Substitutions in a nanobody against a Dermabacter DUF3263 domain-containing protein

The target, a DUF3263 domain-containing protein from Dermabacter: MTDEPLADEPQLSETDRVILDLEARVYRSAGAKERDILRLTGLTPSGYHARLVRLMREPAAVRYAPSVVRRLRERTRS

The starting nanobody, numbered sequentially along the chain: DVQLQESGGGSVQAGGSLTLSCTASGLIVIIRSMGWYRQAPGKERELIATIYGYGYPRYKDSVQGRFIITRDNTGDNTKSTVTLQMNRLKPEDTAVYYCNTRLYLKGRDTWGQGTRVTVSS

Predicted starting complex, target first:
């Protein structure tokens, strides 16, 4: 037991963390981002989008990636 | 496949500041977290700071408020740099500091070569 996580690990699934991490990166190509989404999450484009919309309302997502959530809220109508 | 390159470190008097950097190269989108461990002579390696994703830092109590970890989310998607700003350094901060990454999809951590930090009173 050589590695012990620090207190207050993110309260998000690995899939949700991956989604927020992908949204945090600046991609020069939509194709490159779509390949990473599929490779890392296994979600369809519609599934990814639906999950992202839900994450914008999650307190844990706001704590994990506040700048990402703020930016995404500014770009969505709902 | 992530490779790490550390920089920074050195000697400073108590109360001083140092900045450590760790640049990950390769498939950096699979990095789950990046952070630093340190190991003082005769002691076990201890985790002192971790950043999950790009904006979720966590700290060991002994460095909370003095150390700041950040991760760069700009530039080329084949590199990502994490920085540890160490302020108000104390002699007990003397150690070899190791950059560490944990990856999605992979089991084991990836480690840097180690960077010596010496704080004299």
């Amino acid at each position: 037991m050589t590695d012990e996580p620090l207190a207050d690990e993110p309260q998000l699934s690995e899939t949700d963390r991956v989604i927020l991490d992908l949204e945090a990166r600046v991609y020069r190509s939509a194709g490159a981002k779509e390949r990473d989404i599929l490779r890392l999450t296994g979600l369809t484009p519609s599934g990814y989008h639906a999950r992202l919309v839900r994450l914008m309302r999650e307190p844990a997502a706001v704590r994990y990636a506040p700048s990402v959530v703020r930016r995404l809220r500014e770009r969505t109508r709902s | 496949d992530v490779q790490l390159q550390e920089s920074g470190g050195g000697s400073v008097q108590a109360g001083g500041s140092l900045t450590l950097s760790c640049t990950a190269s390769g498939l950096i989108v699979i990095i789950r977290s990046m952070g630093w461990y340190r190991q003082a002579p005769g002691k076990e390696r201890e985790l002192i700071a971790t950043i999950y994703g790009y904006g979720y830092p966590r700290y060991k109590d002994s460095v909370q408020g003095r150390f700041i970890i950040t991760r760069d989310n700009t530039g080329d998607n084949t590199k990502s740099t994490v920085t540890l700003q160490m302020n108000r350094l104390k002699p007990e901060d003397t150690a070899v500091y190791y950059c560490n990454t944990r990856l999605y999809l992979k089991g084991r951590d990836t480690w840097g070569q180690g960077t010596r930090v010496t704080v004299s009173s």

Nothing was measured in a lab: the structures are predictions, and each effect was called from a computed score for the interface.

1. The first mutant had phenylalanine in place of both Tyr54 and Arg58 in the binder's CDR2, and was predicted to bind far worse than the starting design. Tyr54 had rested against target Asp21, Ala24 and Arg25, hydrogen bonding to the last, while Arg58 had bonded to the backbone of target Asp8. Phenylalanine side chains can make neither bond, but with no reliable pose the blame could not be divided.

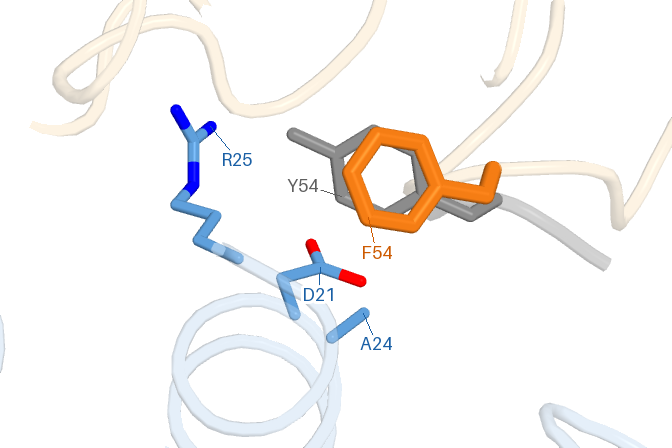
Phenylalanine in place of Tyr54 near target Asp21, Ala24 and Arg25, with the old side chain gray, the new one orange and the target blue. Each close-up shows one of several predicted models, with close polar atoms joined by dashes; some don't hold up in repeat predictions, and the text doesn't count them.

2. Histidine in place of Arg58, on its own, was predicted to be strongly deleterious. No credible complex emerged. Arginine had lain along target Leu6 and Asp8, and the shorter, mostly neutral histidine probably lacked the reach and charge suited to that acidic loop.

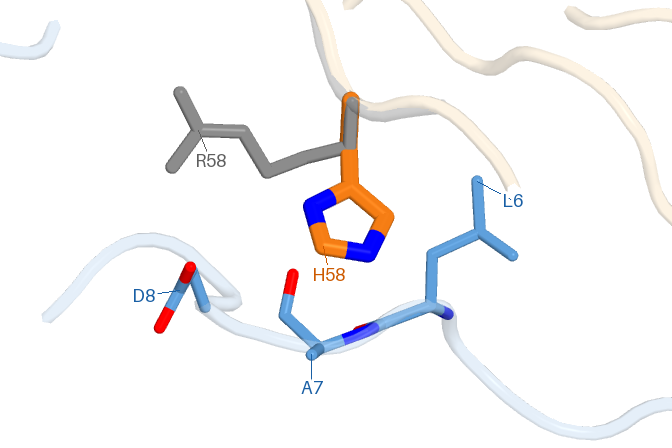
Histidine in place of Arg58, overlaid on the earlier pose beside target Leu6, Ala7 and Asp8.

3. With phenylalanine in place of Leu105 in CDR3, the mutant was superior by the score and became the current lead. Leucine had made no consistent contact, whereas phenylalanine touched target Glu14 and Leu40 and bonded to Glu14 through its backbone. The extra surface apparently outweighed contacts lost at target Arg25 and Val26.

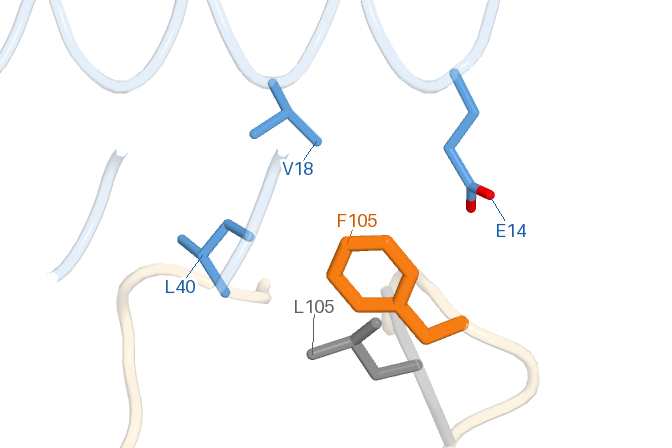
Phenylalanine in place of Leu105, with target Glu14, Val18 and Leu40.

4. Phenylalanine in place of Leu27 in CDR1, together with tyrosine in place of Arg58, was predicted to bind much worse. Leu27 had only grazed target Arg39, and Arg58 had leaned on target Leu6. The new pose was too uncertain to interpret, though the earlier histidine result made losing the arginine the likelier cause.

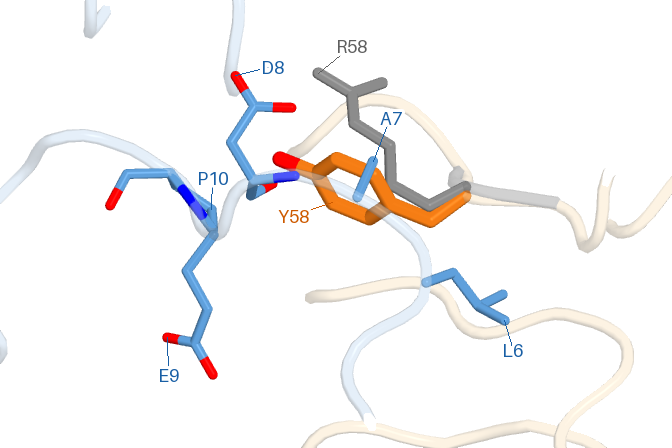
Tyrosine in place of Arg58, overlaid on the earlier pose beside target Leu6 through Pro10.

5. Glutamate in place of both Gly55 in CDR2 and Leu103 in CDR3 was predicted to be beneficial, and this mutant took over as the current lead. Glycine had merely brushed the target. Glu55 lay against target Ala65, Pro66 and Ser67, hydrogen bonding to the serine's backbone and side chain, as a carboxylate is well suited to do. Position 103 had no stable contact either way, so Glu55 was the more plausible contributor, although it was not tested alone.

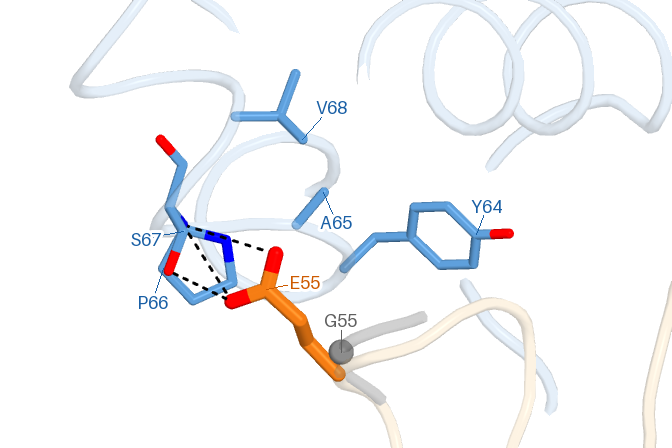
Glutamate in place of Gly55, with target Tyr64 through Val68.

6. Restoring leucine in place of Phe105 gave a mutant that was inferior by the score. Phenylalanine had covered target Glu14 and Val18 and made a backbone bond to Glu14; leucine reached only target Leu40. Binder Tyr104 also lost its bond to target Tyr64, so the ring seemed to seat CDR3 better in this background.

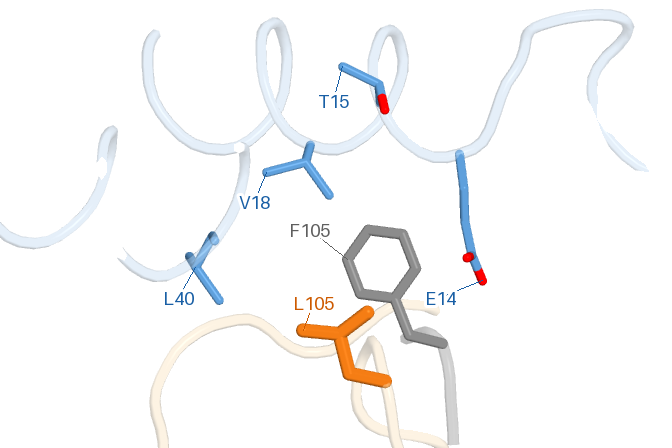
Leucine in place of Phe105, with target Glu14, Thr15, Val18 and Leu40.

7. This mutant combined histidine in place of Glu55, glutamine in place of Tyr56 and arginine in place of Phe105, and was predicted to bind far worse. His55 lost the bonds to target Ser67, Gln56 gave up the tyrosine's contacts with target Glu9, Pro10 and Arg63, and Arg105 hardly reached the target. The binder shifted, and no single substitution could be held responsible.

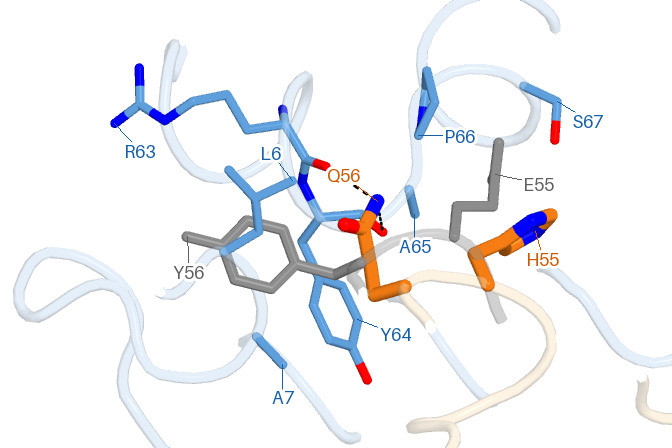
Histidine in place of Glu55 and glutamine in place of Tyr56, with target Leu6, Ala7 and Arg63 through Ser67.

8. Isoleucine in place of Thr50 plus lysine in place of Tyr52, both in CDR2, was far inferior by the score. Thr50 had only skimmed target Leu6, but Tyr52 had sat against target Glu9 and Pro10. Aromatic rings stack well on proline, which a flexible lysine may not replicate, but there was no dependable pose to check.

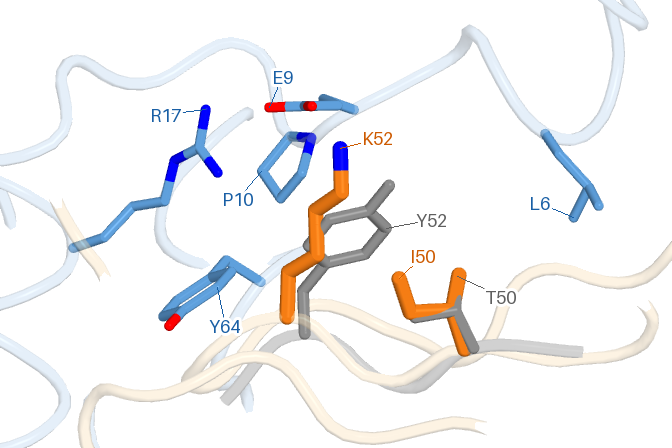
Lysine in place of Tyr52 and isoleucine in place of Thr50, overlaid on the earlier pose near target Leu6, Glu9, Pro10, Arg17 and Tyr64.

9. A large drop in binding was predicted for leucine in place of Tyr104 with tyrosine in place of Phe105. Tyr104 had spanned target Glu14, Arg17 and Val18 and bonded to Asp21 and Tyr64; leucine kept only the Arg17 contact. Tyr105 found a bond to the backbone of target Leu12, which apparently did not compensate.

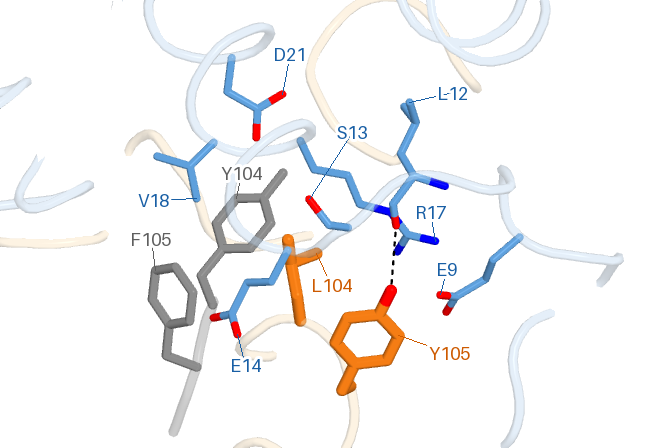
Leucine in place of Tyr104 and tyrosine in place of Phe105, with target residues including Leu12, Glu14, Arg17, Val18 and Asp21.

10. Tryptophan in place of Tyr52 and proline in place of Arg58 were together predicted to be highly deleterious. The model could not settle on a pose. Proline could not supply arginine's bond to the target Asp8 backbone, and tryptophan may have been too bulky beside target Glu9 and Pro10.

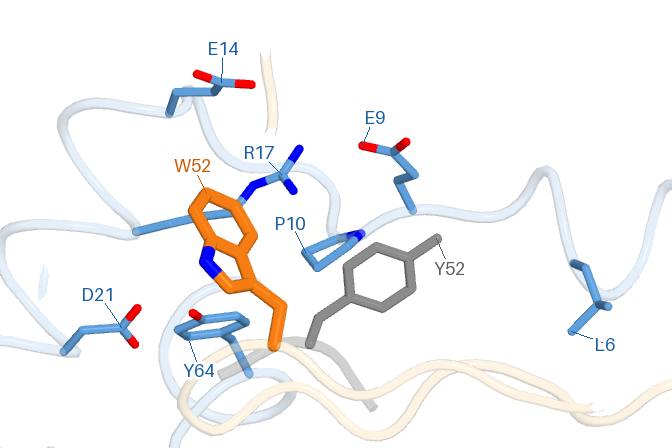
Tryptophan in place of Tyr52, overlaid on the earlier pose near target residues including Glu9, Pro10 and Tyr64.

11. Serine in place of Glu55, lysine in place of Arg58 and glutamate in place of CDR3's Asp109 were jointly predicted to be neutral, leaving the current lead unchanged. Ser55 lost the bonds to target Ser67, Lys58 traded the target Asp8 bond for contact with Ala7, and position 109 stayed clear. New contacts with target Arg25 may have offset the losses, and lysine preserved a long, positive side chain.

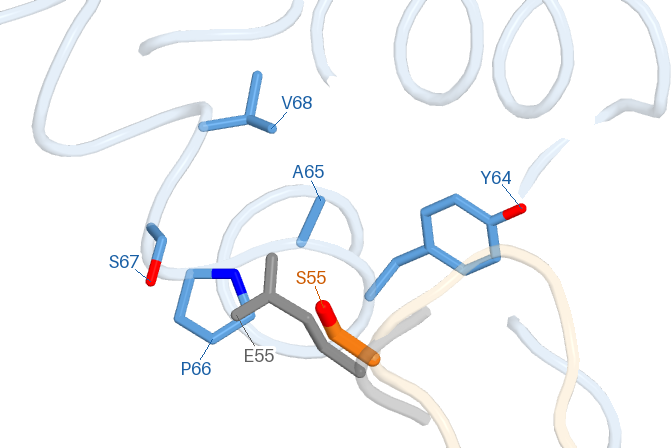
Serine in place of Glu55, with target Tyr64 through Val68.

12. The mutant with leucine in place of Phe105, arginine in place of Lys106 and glutamate in place of Asp109 was predicted to bind better, and became the current lead. Leu105 moved to target Leu40, while binder Leu27, Val29 and Tyr54 gained contacts with target Arg39, Leu22 and Arg25, respectively. Yet Arg106 made no lasting contact, and Glu109 sat near the like-charged target Asp3. Since leucine alone had been deleterious, the gain seemed to depend on the combination, for reasons the contacts left unclear.

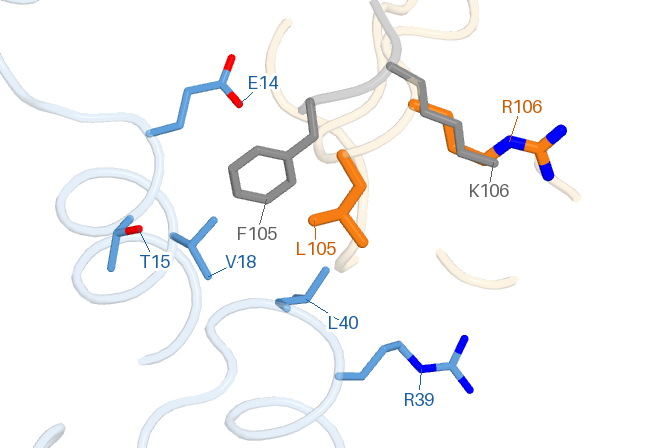
Leucine in place of Phe105 and arginine in place of Lys106, with target Glu14, Thr15, Val18, Arg39 and Leu40.

13. Lysine in place of Arg32 in CDR1, paired with aspartate in place of Tyr59 in CDR2, was predicted to bind much worse. Arg32 had formed salt bridges with target Glu9 and Glu14; lysine held neither, and the binder moved. Tyr59 had been marginal, so losing arginine's broad charged tip probably mattered more, although aspartate also added negative charge near an acidic loop.

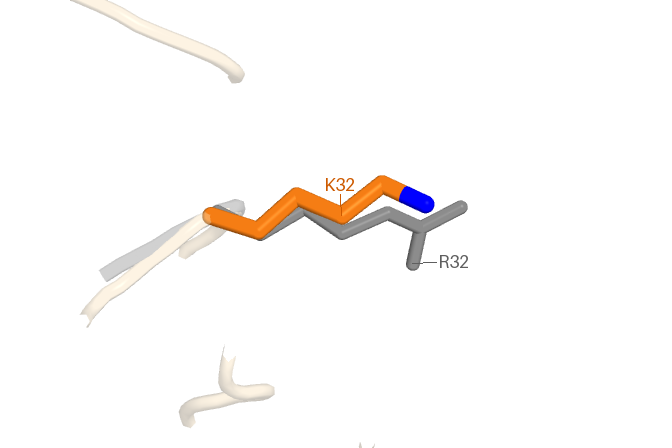
Lysine in place of Arg32, with the old binder overlaid on the new pose and no target residue near enough to draw.

14. Methionine in place of Val29 in CDR1 with valine in place of Tyr52 proved inferior by the score. Met29 kept target Leu40 and gained a backbone bond to target Arg25, but lost Leu22. Val52 touched target Tyr64 instead of Glu9 and Pro10. Either loss of packing could have contributed.

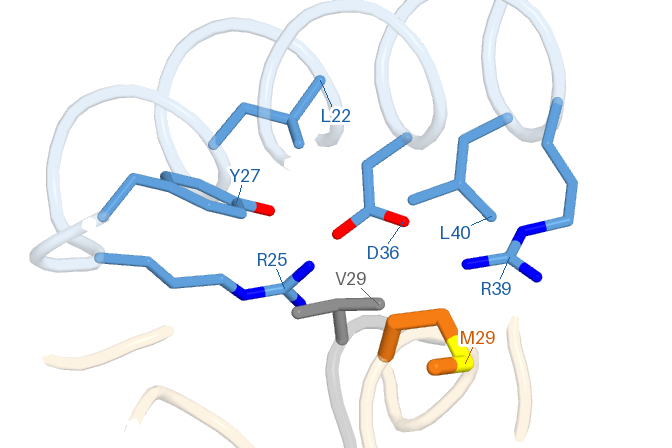
Methionine in place of Val29, with target residues including Leu22, Arg25 and Leu40.

15. Isoleucine in place of Tyr104, alone, was predicted to be deleterious. It retained target Val18 but lost Glu14, Arg17 and the bond to Asp21, and other binder contacts with target Leu22 and Leu40 disappeared. Like the earlier leucine result, this suggested that the site favored a ring with a hydroxyl over an aliphatic side chain.

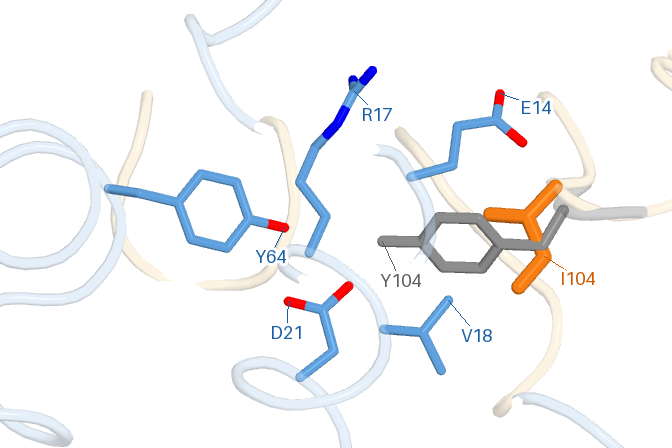
Isoleucine in place of Tyr104, with target Glu14, Arg17, Val18, Asp21 and Tyr64.

16. With tryptophan in place of Tyr54 and arginine in place of Tyr59, binding was predicted to be worse. Trp54 covered the same target residues but exchanged the bond to Arg25 for one to the Asp21 backbone. Arg59 had no regular contact, and binder Asn77 lost its packing against target Arg25. These modest changes did not clearly explain the decline.

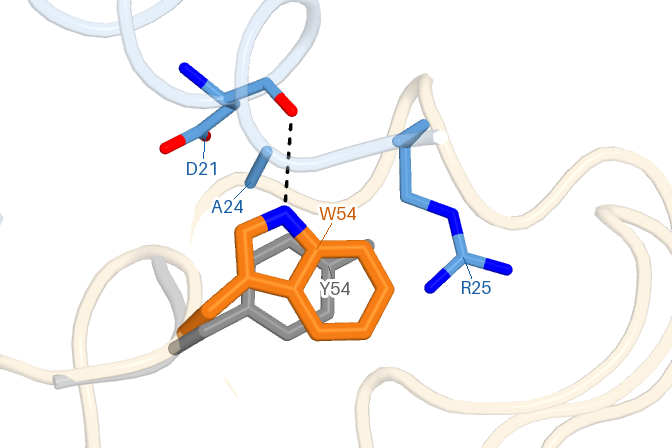
Tryptophan in place of Tyr54, with target Asp21, Ala24 and Arg25.

17. Isoleucine in place of Glu55 plus phenylalanine in place of Leu105 was greatly inferior by the score. Ile55 touched target Ala24 and Ala65 but could not bond to Ser67. Phe105 regained its backbone bond to target Glu14, while CDR1 lost contacts with target Leu22, Arg39 and Leu40. Phenylalanine had helped earlier, which pointed tentatively to position 55.

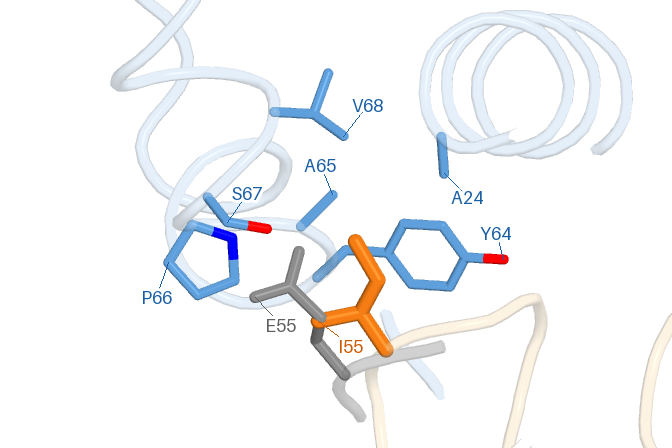
Isoleucine in place of Glu55, with target Ala24 and Tyr64 through Val68.

18. Serine in place of Glu55, this time alone, was predicted to bind far worse. The short side chain made only glancing contacts and lost both bonds to target Ser67, while binder Leu27 and Val29 lost their packing. Glutamate's reach therefore seemed important here, although serine had been tolerated alongside other substitutions in mutant 11.

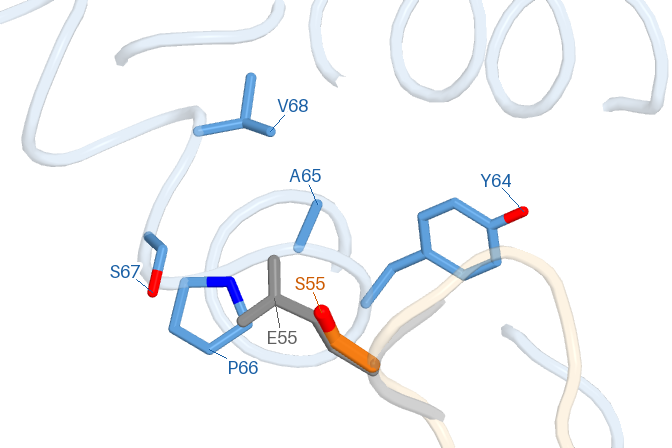
Serine in place of Glu55, with target Tyr64 through Val68.

The best design overall was mutant 12, which carried Glu55, Glu103, Arg106 and Glu109, with the original Leu105 restored. It had a confidently modelled interface and was predicted to bind far better than the start.

Its sequence: DVQLQESGGGSVQAGGSLTLSCTASGLIVIIRSMGWYRQAPGKERELIATIYGYEYPRYKDSVQGRFIITRDNTGDNTKSTVTLQMNRLKPEDTAVYYCNTREYLRGRETWGQGTRVTVSS

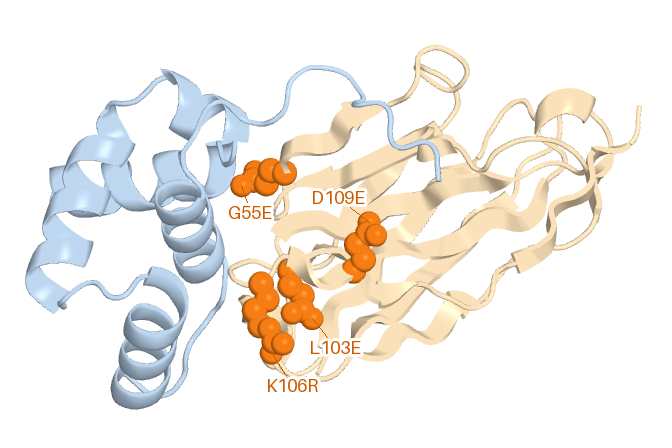
The final complex, with the target pale blue, the binder pale orange and side chains that differ from the start as orange spheres.

For this target, the predictions favored long, positive binder side chains facing the acidic N-terminal region: Arg32 for target Glu9 and Glu14, and Arg58 for the Asp8 backbone, where lysine was tolerated in one combination. They favored glutamate at binder position 55, reaching target Ser67, and tyrosine at 104, spanning target Glu14 to Asp21. Binder Tyr52, Tyr54 and Tyr56 supplied broad packing around target Pro10, Arg25 and Tyr64, though they were only ever changed alongside other residues.

Hydrophobic binder residues at 29, 30 and 105 covered the patch around target Leu40, with the choice of leucine or phenylalanine at 105 depending on the rest of the sequence. The predictions argued against rings at 58, aliphatic residues at 104 and giving up the carboxylate at 55, and warned against assuming that a substitution would behave the same in every background.